Side-chain replacements in a minibinder against FliJ

The target is the flagellar FliJ protein of Buchnera aphidicola subsp. Acyrthosiphon pisum.

Target sequence: MKHKTFSLLEKIEKKKIEKETIKIKNIYLHKKKHIKQLKLLSGYQQEYLRKIHDKLILGVSVHQWQNYNSFISVLEVIIQDNINTIKKDEKIIQESFKIWSKNQIQGNIWKHLNMIHKRKILRIKKIKDAIINDSHIQLKFFKKV

Starting minibinder: MLTKEEILKELRELLEELKKSKDNPLGKVLIQILEYFIKAIENGTFFGSDNEKILNSWFIPFAFVINIFLDKNQ

The predicted pose of the binder on its target:
Amino acid sequence: MKHKTFSLLEKIEKKKIEKETIKIKNIYLHKKKHIKQLKLLSGYQQEYLRKIHDKLILGVSVHQWQNYNSFISVLEVIIQDNINTIKKDEKIIQESFKIWSKNQIQGNIWKHLNMIHKRKILRIKKIKDAIINDSHIQLKFFKKV
Amino acid sequence: MLTKEEILKELRELLEELKKSKDNPLGKVLIQILEYFIKAIENGTFFGSDNEKILNSWFIPFAFVINIFLDKNQ
């Protein structure tokens, strides 16, 4: 098998690893953004519920009550959508990490095979250089005589 | 702290952005809610208060929710 084949296969796996690394990073940042948003939304939900409770004690019109309930309903939809997005991001990260790990293993195999091949080539060159040097030394001593 | 007039300006701008998303049923509900709040603030009937601290305490979370909606639907 040609040494360029192992090197090419390693390069292909390195590009797959790089692509998956960028994907994982981007999804992780997207997930982190939504976790931060969920924390703020949950806090606002509690604040609104407290404010509405305090207002009910003082009295509200039917129209005010309906408007507040409509907003609470919208807030709950947005909170749930945020939770669902985080869950989707977690699933994609897990799947992408499995692909990343598989590509790492395959890349290490090609890297190891390439290294073994390069060592074989260097050993053959070292033996050839030693033969040439030995012949040159004998010729040098022969001419001196 | 935003002044009452700055809050009204921001709410009106949010309303114009929401109107671009009329096809979304959630957007239609938000438009109705926002129109009610703008009128209530203009008339001084928003919880019976023109207190800017109280207005800011309601405005900040409200604007945050609407901006999240706009980000997802625009």

All structures and binding outcomes here are predicted rather than measured.

The first variant makes the replacements p.Trp58Phe/p.Phe64Thr in helix 3 of the starting binder, our initial reference. Trp58 lies against target Tyr48 and Lys51, and Phe64 against target Gln37, Leu40, Leu41 and Tyr44. The prediction is impaired binding. No reliable pose emerges, so contacts cannot explain the loss, and the reference stays.

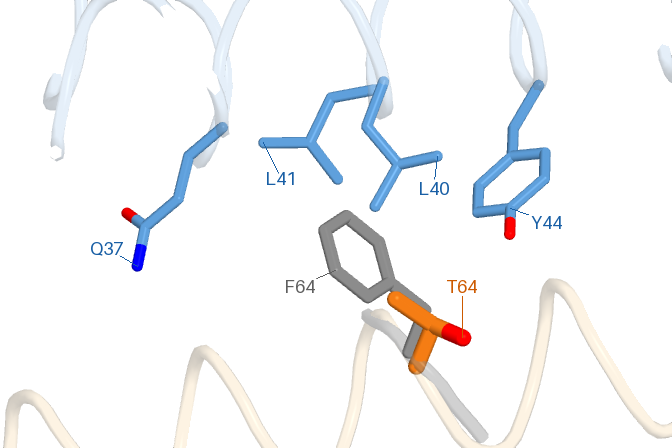
Binder p.Phe64Thr, old side chain gray and new orange, with target Gln37, Leu40, Leu41 and Tyr44 in blue. These views use one predicted model apiece and draw its polar contacts as dashes; the discussion ignores those that don't recur across predictions.

In p.Phe37Asp/p.Phe64Thr, the same threonine accompanies a replacement in helix 2, where Phe37 touches target Tyr68. This is likely a large improvement, and it becomes the reference. Asp37 hydrogen-bonds to target Asn67, Thr64 keeps only target Tyr44, and the binder's loop engages target Val60 and Gln64. A small polar residue at 37 may let the loop settle, though neither replacement is tested alone.

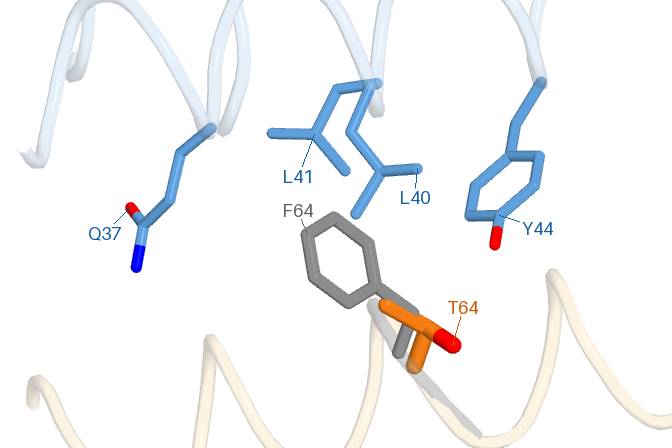
Binder p.Phe64Thr with target Gln37, Leu40, Leu41 and Tyr44.

In that loop, p.Phe47Val removes a ring resting on target Ile52, Lys55, Val60 and Gln64. Its modelled influence on binding is about neutral, and it is not kept. Valine retains target Val60 and Gln64, adding a backbone hydrogen bond to the latter, so the ring seems dispensable.

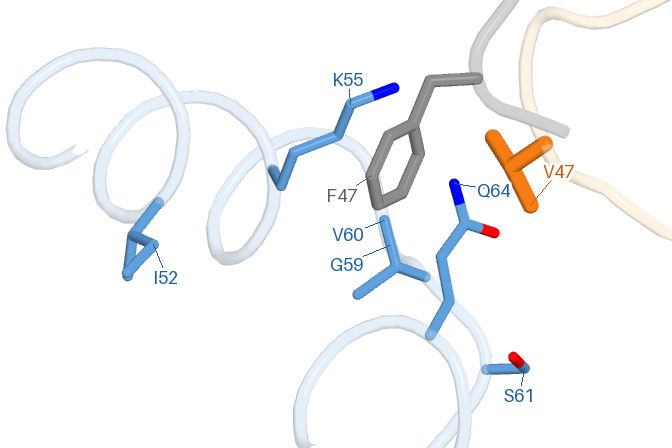
Binder p.Phe47Val with target Ile52, Lys55, Gly59, Val60, Ser61 and Gln64.

Next, p.Asp37His replaces the hydrogen-bond partner of target Asn67. In silico, this should lower affinity sharply. Histidine keeps that bond, but the binder's loop loses target Val60 and Gln64 and shifts toward target Lys51. The bulkier ring may displace the loop, which would make size matter as well as hydrogen bonding.

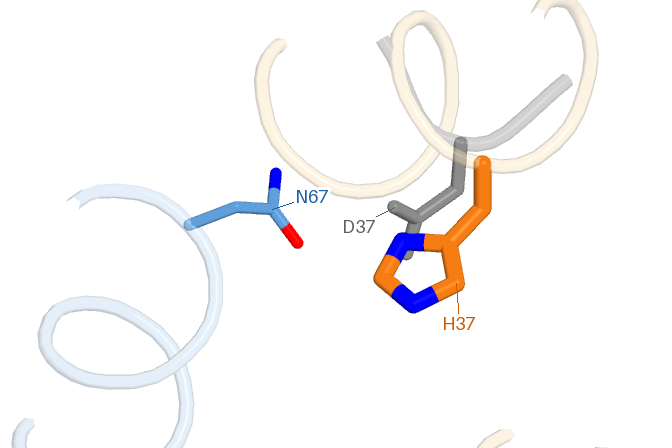
Binder p.Asp37His with target Asn67.

The helix 2 replacement p.Val29Arg lengthens a side chain touching target Val74. It likely leaves complex formation unaffected, and the reference stands. Arginine still meets target Val74 and adds a hydrogen bond to target Ser73, perhaps gaining only enough to offset the cost of ordering a flexible chain.

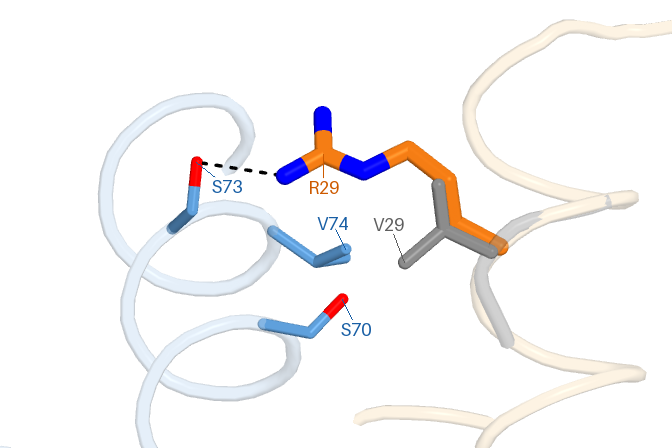
Binder p.Val29Arg with target Ser70, Ser73 and Val74.

Variant p.Ser57Glu/p.Phe62Leu alters a serine hydrogen-bonded to target Lys51 and a ring lying against target Phe71. Binding is computed to be essentially unaltered, so the pair is set aside. Glu57 keeps the backbone bond to target Lys51 but loses the side-chain one. Leu62 still meets target Phe71, suggesting that an aliphatic group can serve there.

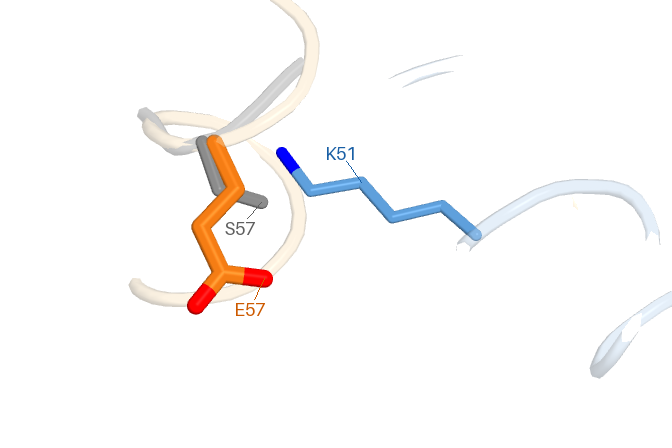
Binder p.Ser57Glu with target Lys51.

Near the binder's C-terminus, p.Lys72His replaces a lysine that forms a salt bridge with target Asp81. It is likely a setback. Histidine instead touches target His34 and hydrogen-bonds to target Gln37. Shorter and mostly uncharged, it apparently cannot make up for the lost charge pair.

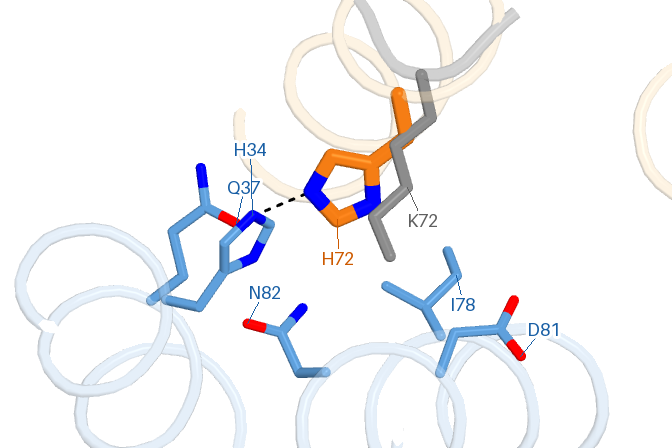
Binder p.Lys72His with target His34, Gln37, Ile78, Asp81 and Asn82.

With p.Gln32Thr/p.Ile68Gln, the binder changes a glutamine that grazes target Asn67 and an isoleucine seated against target Gln37 and Leu41. The pair is predicted to disfavor binding strongly. The complex is too uncertain to show new contacts. Losing nonpolar packing at binder position 68 is a plausible cause, but the two effects cannot be separated.

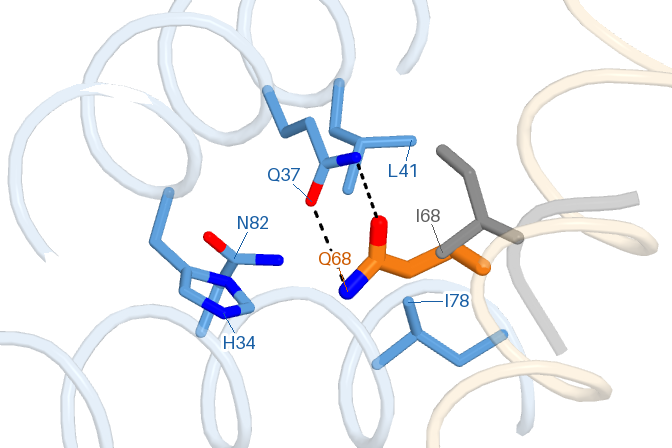
Binder p.Ile68Gln with target His34, Gln37, Leu41, Ile78 and Asn82.

Variant p.Ser57Gln/p.Ile60Arg/p.Phe62Thr/p.Lys72Thr changes helix 3 residues that respectively bond to target Lys51, skim Tyr44, rest on Phe71 and pair with Asp81. Computed affinity falls. Thr62 still reaches target Phe71, but the other new residues make only glancing contact. Losing the bonds to target Lys51 and Asp81 may contribute.

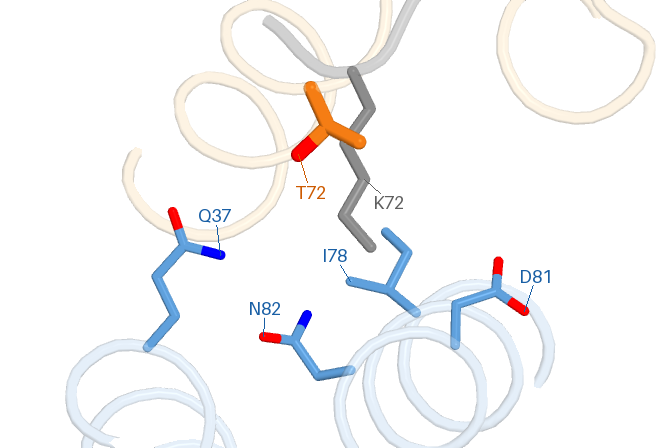
Binder p.Lys72Thr with target Gln37, Ile78, Asp81 and Asn82.

Now consider p.Glu17Arg/p.Val29Thr/p.Thr45Glu/p.Ile60Glu. Glu17 has no lasting target contact, Val29 touches target Val74, Thr45 makes a backbone bond to target Gln64, and Ile60 skims target Tyr44. The set likely leaves complex formation much as it was, and is not kept. Thr29 holds target Val74, while the loop largely trades target Val60 and Gln64 for Tyr68, perhaps an even exchange.

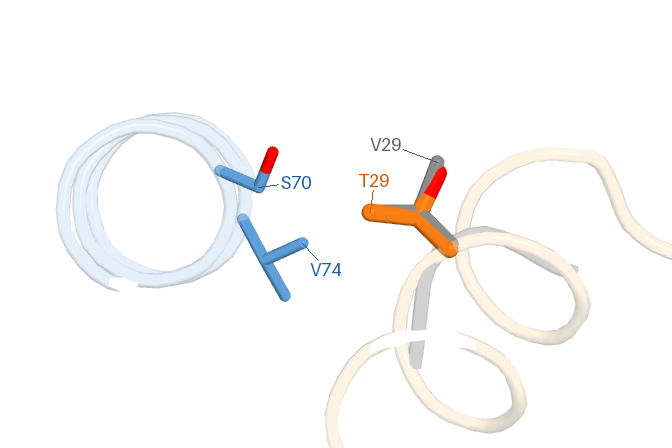
Binder p.Val29Thr with target Ser70 and Val74.

Variant p.Ser21Tyr/p.Val29Arg/p.Phe47Val/p.Phe62Leu combines a helix 1 position lacking steady target contact with three familiar ones, facing target Val74, the patch around Lys55, and Phe71. The prediction is slightly improved binding, and all four replacements enter the reference. Arg29, Val47 and Leu62 touch target Val74, Lys55 and Phe71 respectively, while Tyr21 stays unengaged. Binder Tyr36 gains a hydrogen bond to the backbone of target Gln64. No single replacement or contact clearly explains the gain.

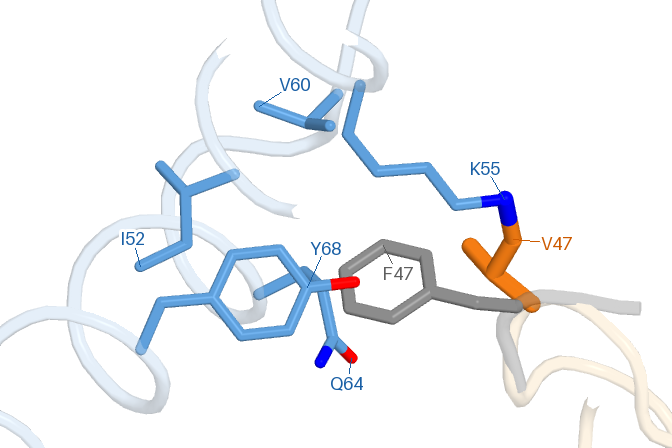
Binder p.Phe47Val with target Ile52, Lys55, Val60, Gln64 and Tyr68.

In p.Phe46Leu/p.Lys72Asn, the outgoing phenylalanine brushes target Gln64 and the lysine pairs with target Asp81. This is likely a step backward. Leu46 remains marginal, and Asn72 only grazes target His34. The missing salt bridge is a reasonable suspect, since every variant lacking Lys72 fares worse.

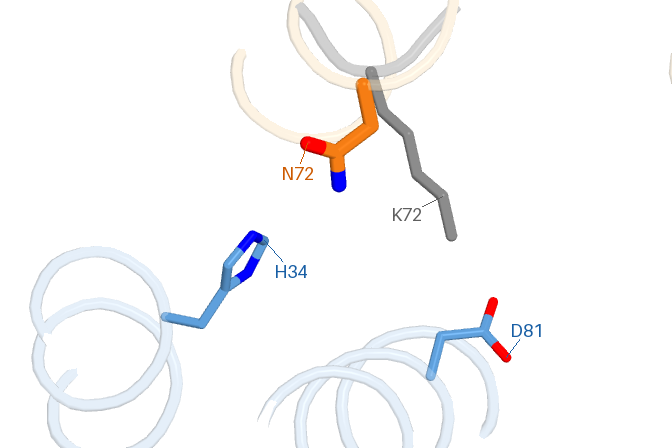
Binder p.Lys72Asn with target His34 and Asp81.

The replacement p.Ser57Tyr puts a ring where serine makes a backbone bond to target Lys51. It is expected to disfavor binding. Tyrosine leans on that lysine and hydrogen-bonds to target Glu47 and Arg50, but the backbone bond disappears, as does the bond from binder Tyr36 to target Gln64. The new contacts may be worth less than those they displace.

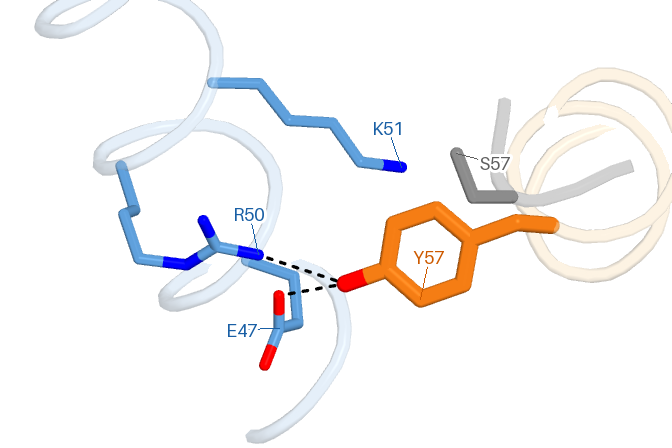
Binder p.Ser57Tyr with target Glu47, Arg50 and Lys51.

With p.Asp37Thr, the partner of target Asn67 becomes neutral and branched. In silico, this should raise affinity slightly, and it is carried into the reference. Threonine preserves the hydrogen bond, and binder Phe46 now rests on target Tyr68. A compact polar group seems to suffice at 37, with no need for charge.

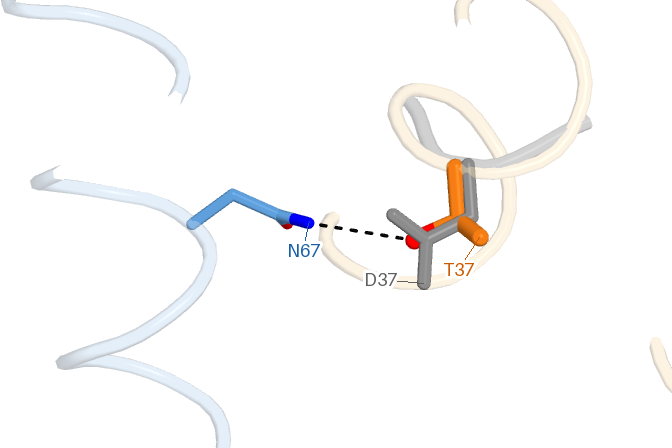
Binder p.Asp37Thr with target Asn67.

Variant p.Leu30Ile/p.Ile33Ser/p.Thr45Ser/p.Phe46Gln spans helix 2 and the loop. Leu30 touches target Val74, Ile33 covers target Ser70 and Phe71, Thr45 bonds to target Gln64, and Phe46 engages target Tyr68. The combination likely disfavors complex formation by a wide margin. Ile30 and Ser45 preserve their contacts, but Ser33 scarcely reaches the target, and Gln46 turns to target Asn67. Binder Leu26 and Arg29 also leave target Val74. Eroded hydrophobic packing is the probable cause.

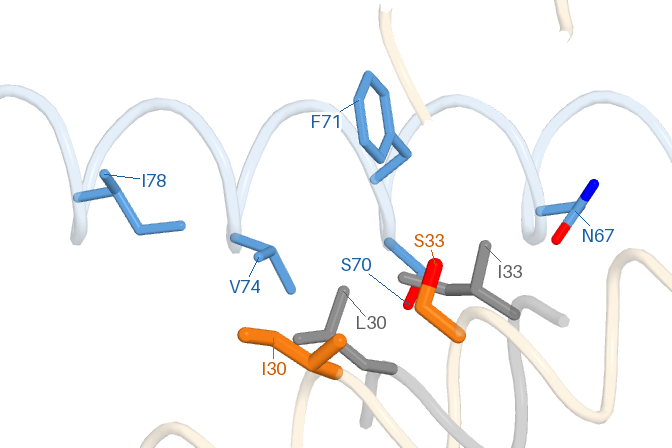
Binder p.Leu30Ile/p.Ile33Ser with target Asn67, Ser70, Phe71, Val74 and Ile78.

In p.Thr37Asp/p.Ala40Ser/p.Ser57Glu/p.Trp58Phe, the outgoing Thr37 and Ser57 bond to target Asn67 and Lys51 respectively, Ala40 has no stable target partner, and Trp58 spans target Tyr48, Lys51, Lys55 and Tyr68. Modelled binding is slightly impaired. Asp37 keeps its bond and Glu57 forms a salt bridge with target Lys51, but Phe58 meets only target Ile52, and binder Phe46 loses its packing against target Tyr68. The charge pair may partly offset the reduced packing.

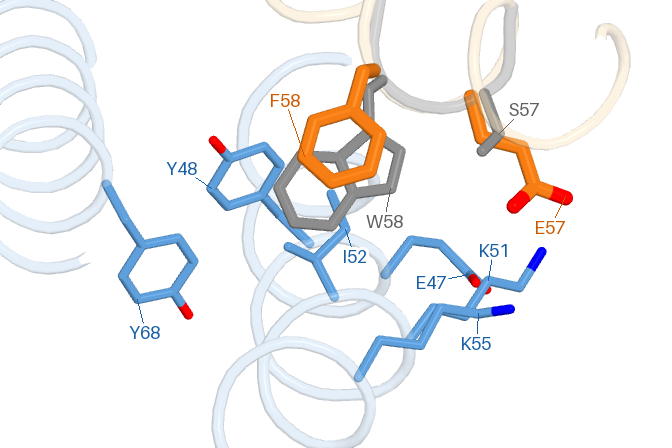
Binder p.Ser57Glu/p.Trp58Phe with target Glu47, Tyr48, Lys51, Ile52, Lys55 and Tyr68.

Variant p.Gln32Asn/p.Tyr36Asn/p.Val47Phe/p.Trp58Ile replaces the same tryptophan, along with Gln32 near target Asn67, Tyr36 across target His63, Gln64 and Asn67, and Val47, whose backbone bonds to target Lys55. Predicted affinity drops. Both asparagines merely brush target Asn67, Phe47 rests on target Lys55, and Ile58 makes only a backbone bond to target Tyr48. Removing two broad aromatic surfaces probably costs more than the added ring returns.

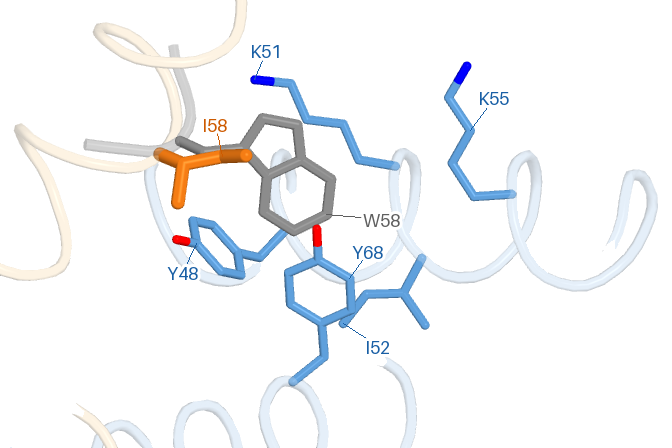
Binder p.Trp58Ile with target Tyr48, Lys51, Ile52, Lys55 and Tyr68.

The best design overall is the reference that gains Thr37, differing from the start by p.Ser21Tyr/p.Val29Arg/p.Phe37Thr/p.Phe47Val/p.Phe62Leu/p.Phe64Thr. It is predicted to bind far better than the start, with a confidently modelled interface.

Final sequence: MLTKEEILKELRELLEELKKYKDNPLGKRLIQILEYTIKAIENGTFVGSDNEKILNSWFIPLATVINIFLDKNQ

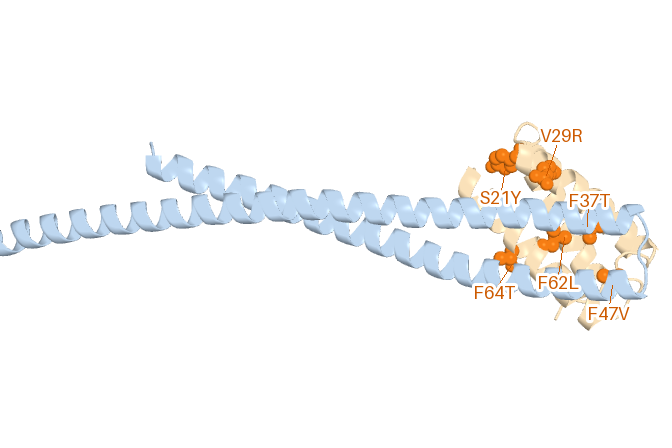
The whole final complex, target pale blue and binder pale orange, with side chains that differ from the start as orange spheres.

The predictions favor a nonpolar binder face, with Leu26, Leu30, Ile33, Leu62 and Val65 covering target Phe71, Val74 and Val77, and Pro61 and Ile68 extending it to target Tyr44, Tyr48 and Leu41. They favor keeping the aromatics around it: Tyr36 by target His63 and Gln64, Phe46 on target Tyr68, and Trp58 by target Tyr48 and Lys51. Support for these positions comes from modelled contacts and combined replacements, so their individual shares are uncertain.

Among polar positions, the preference is for a small hydrogen-bonding residue at 37 facing target Asn67, serine at 57 facing target Lys51, and lysine at 72 facing target Asp81. Binder position 29 tolerates valine, threonine or arginine, 47 accepts valine or phenylalanine, and 62 accepts leucine or phenylalanine. The predictions argue against histidine at 37, tyrosine at 57, removing the charge at 72, and combinations that shrink Trp58 or make Ile33 or Ile68 polar.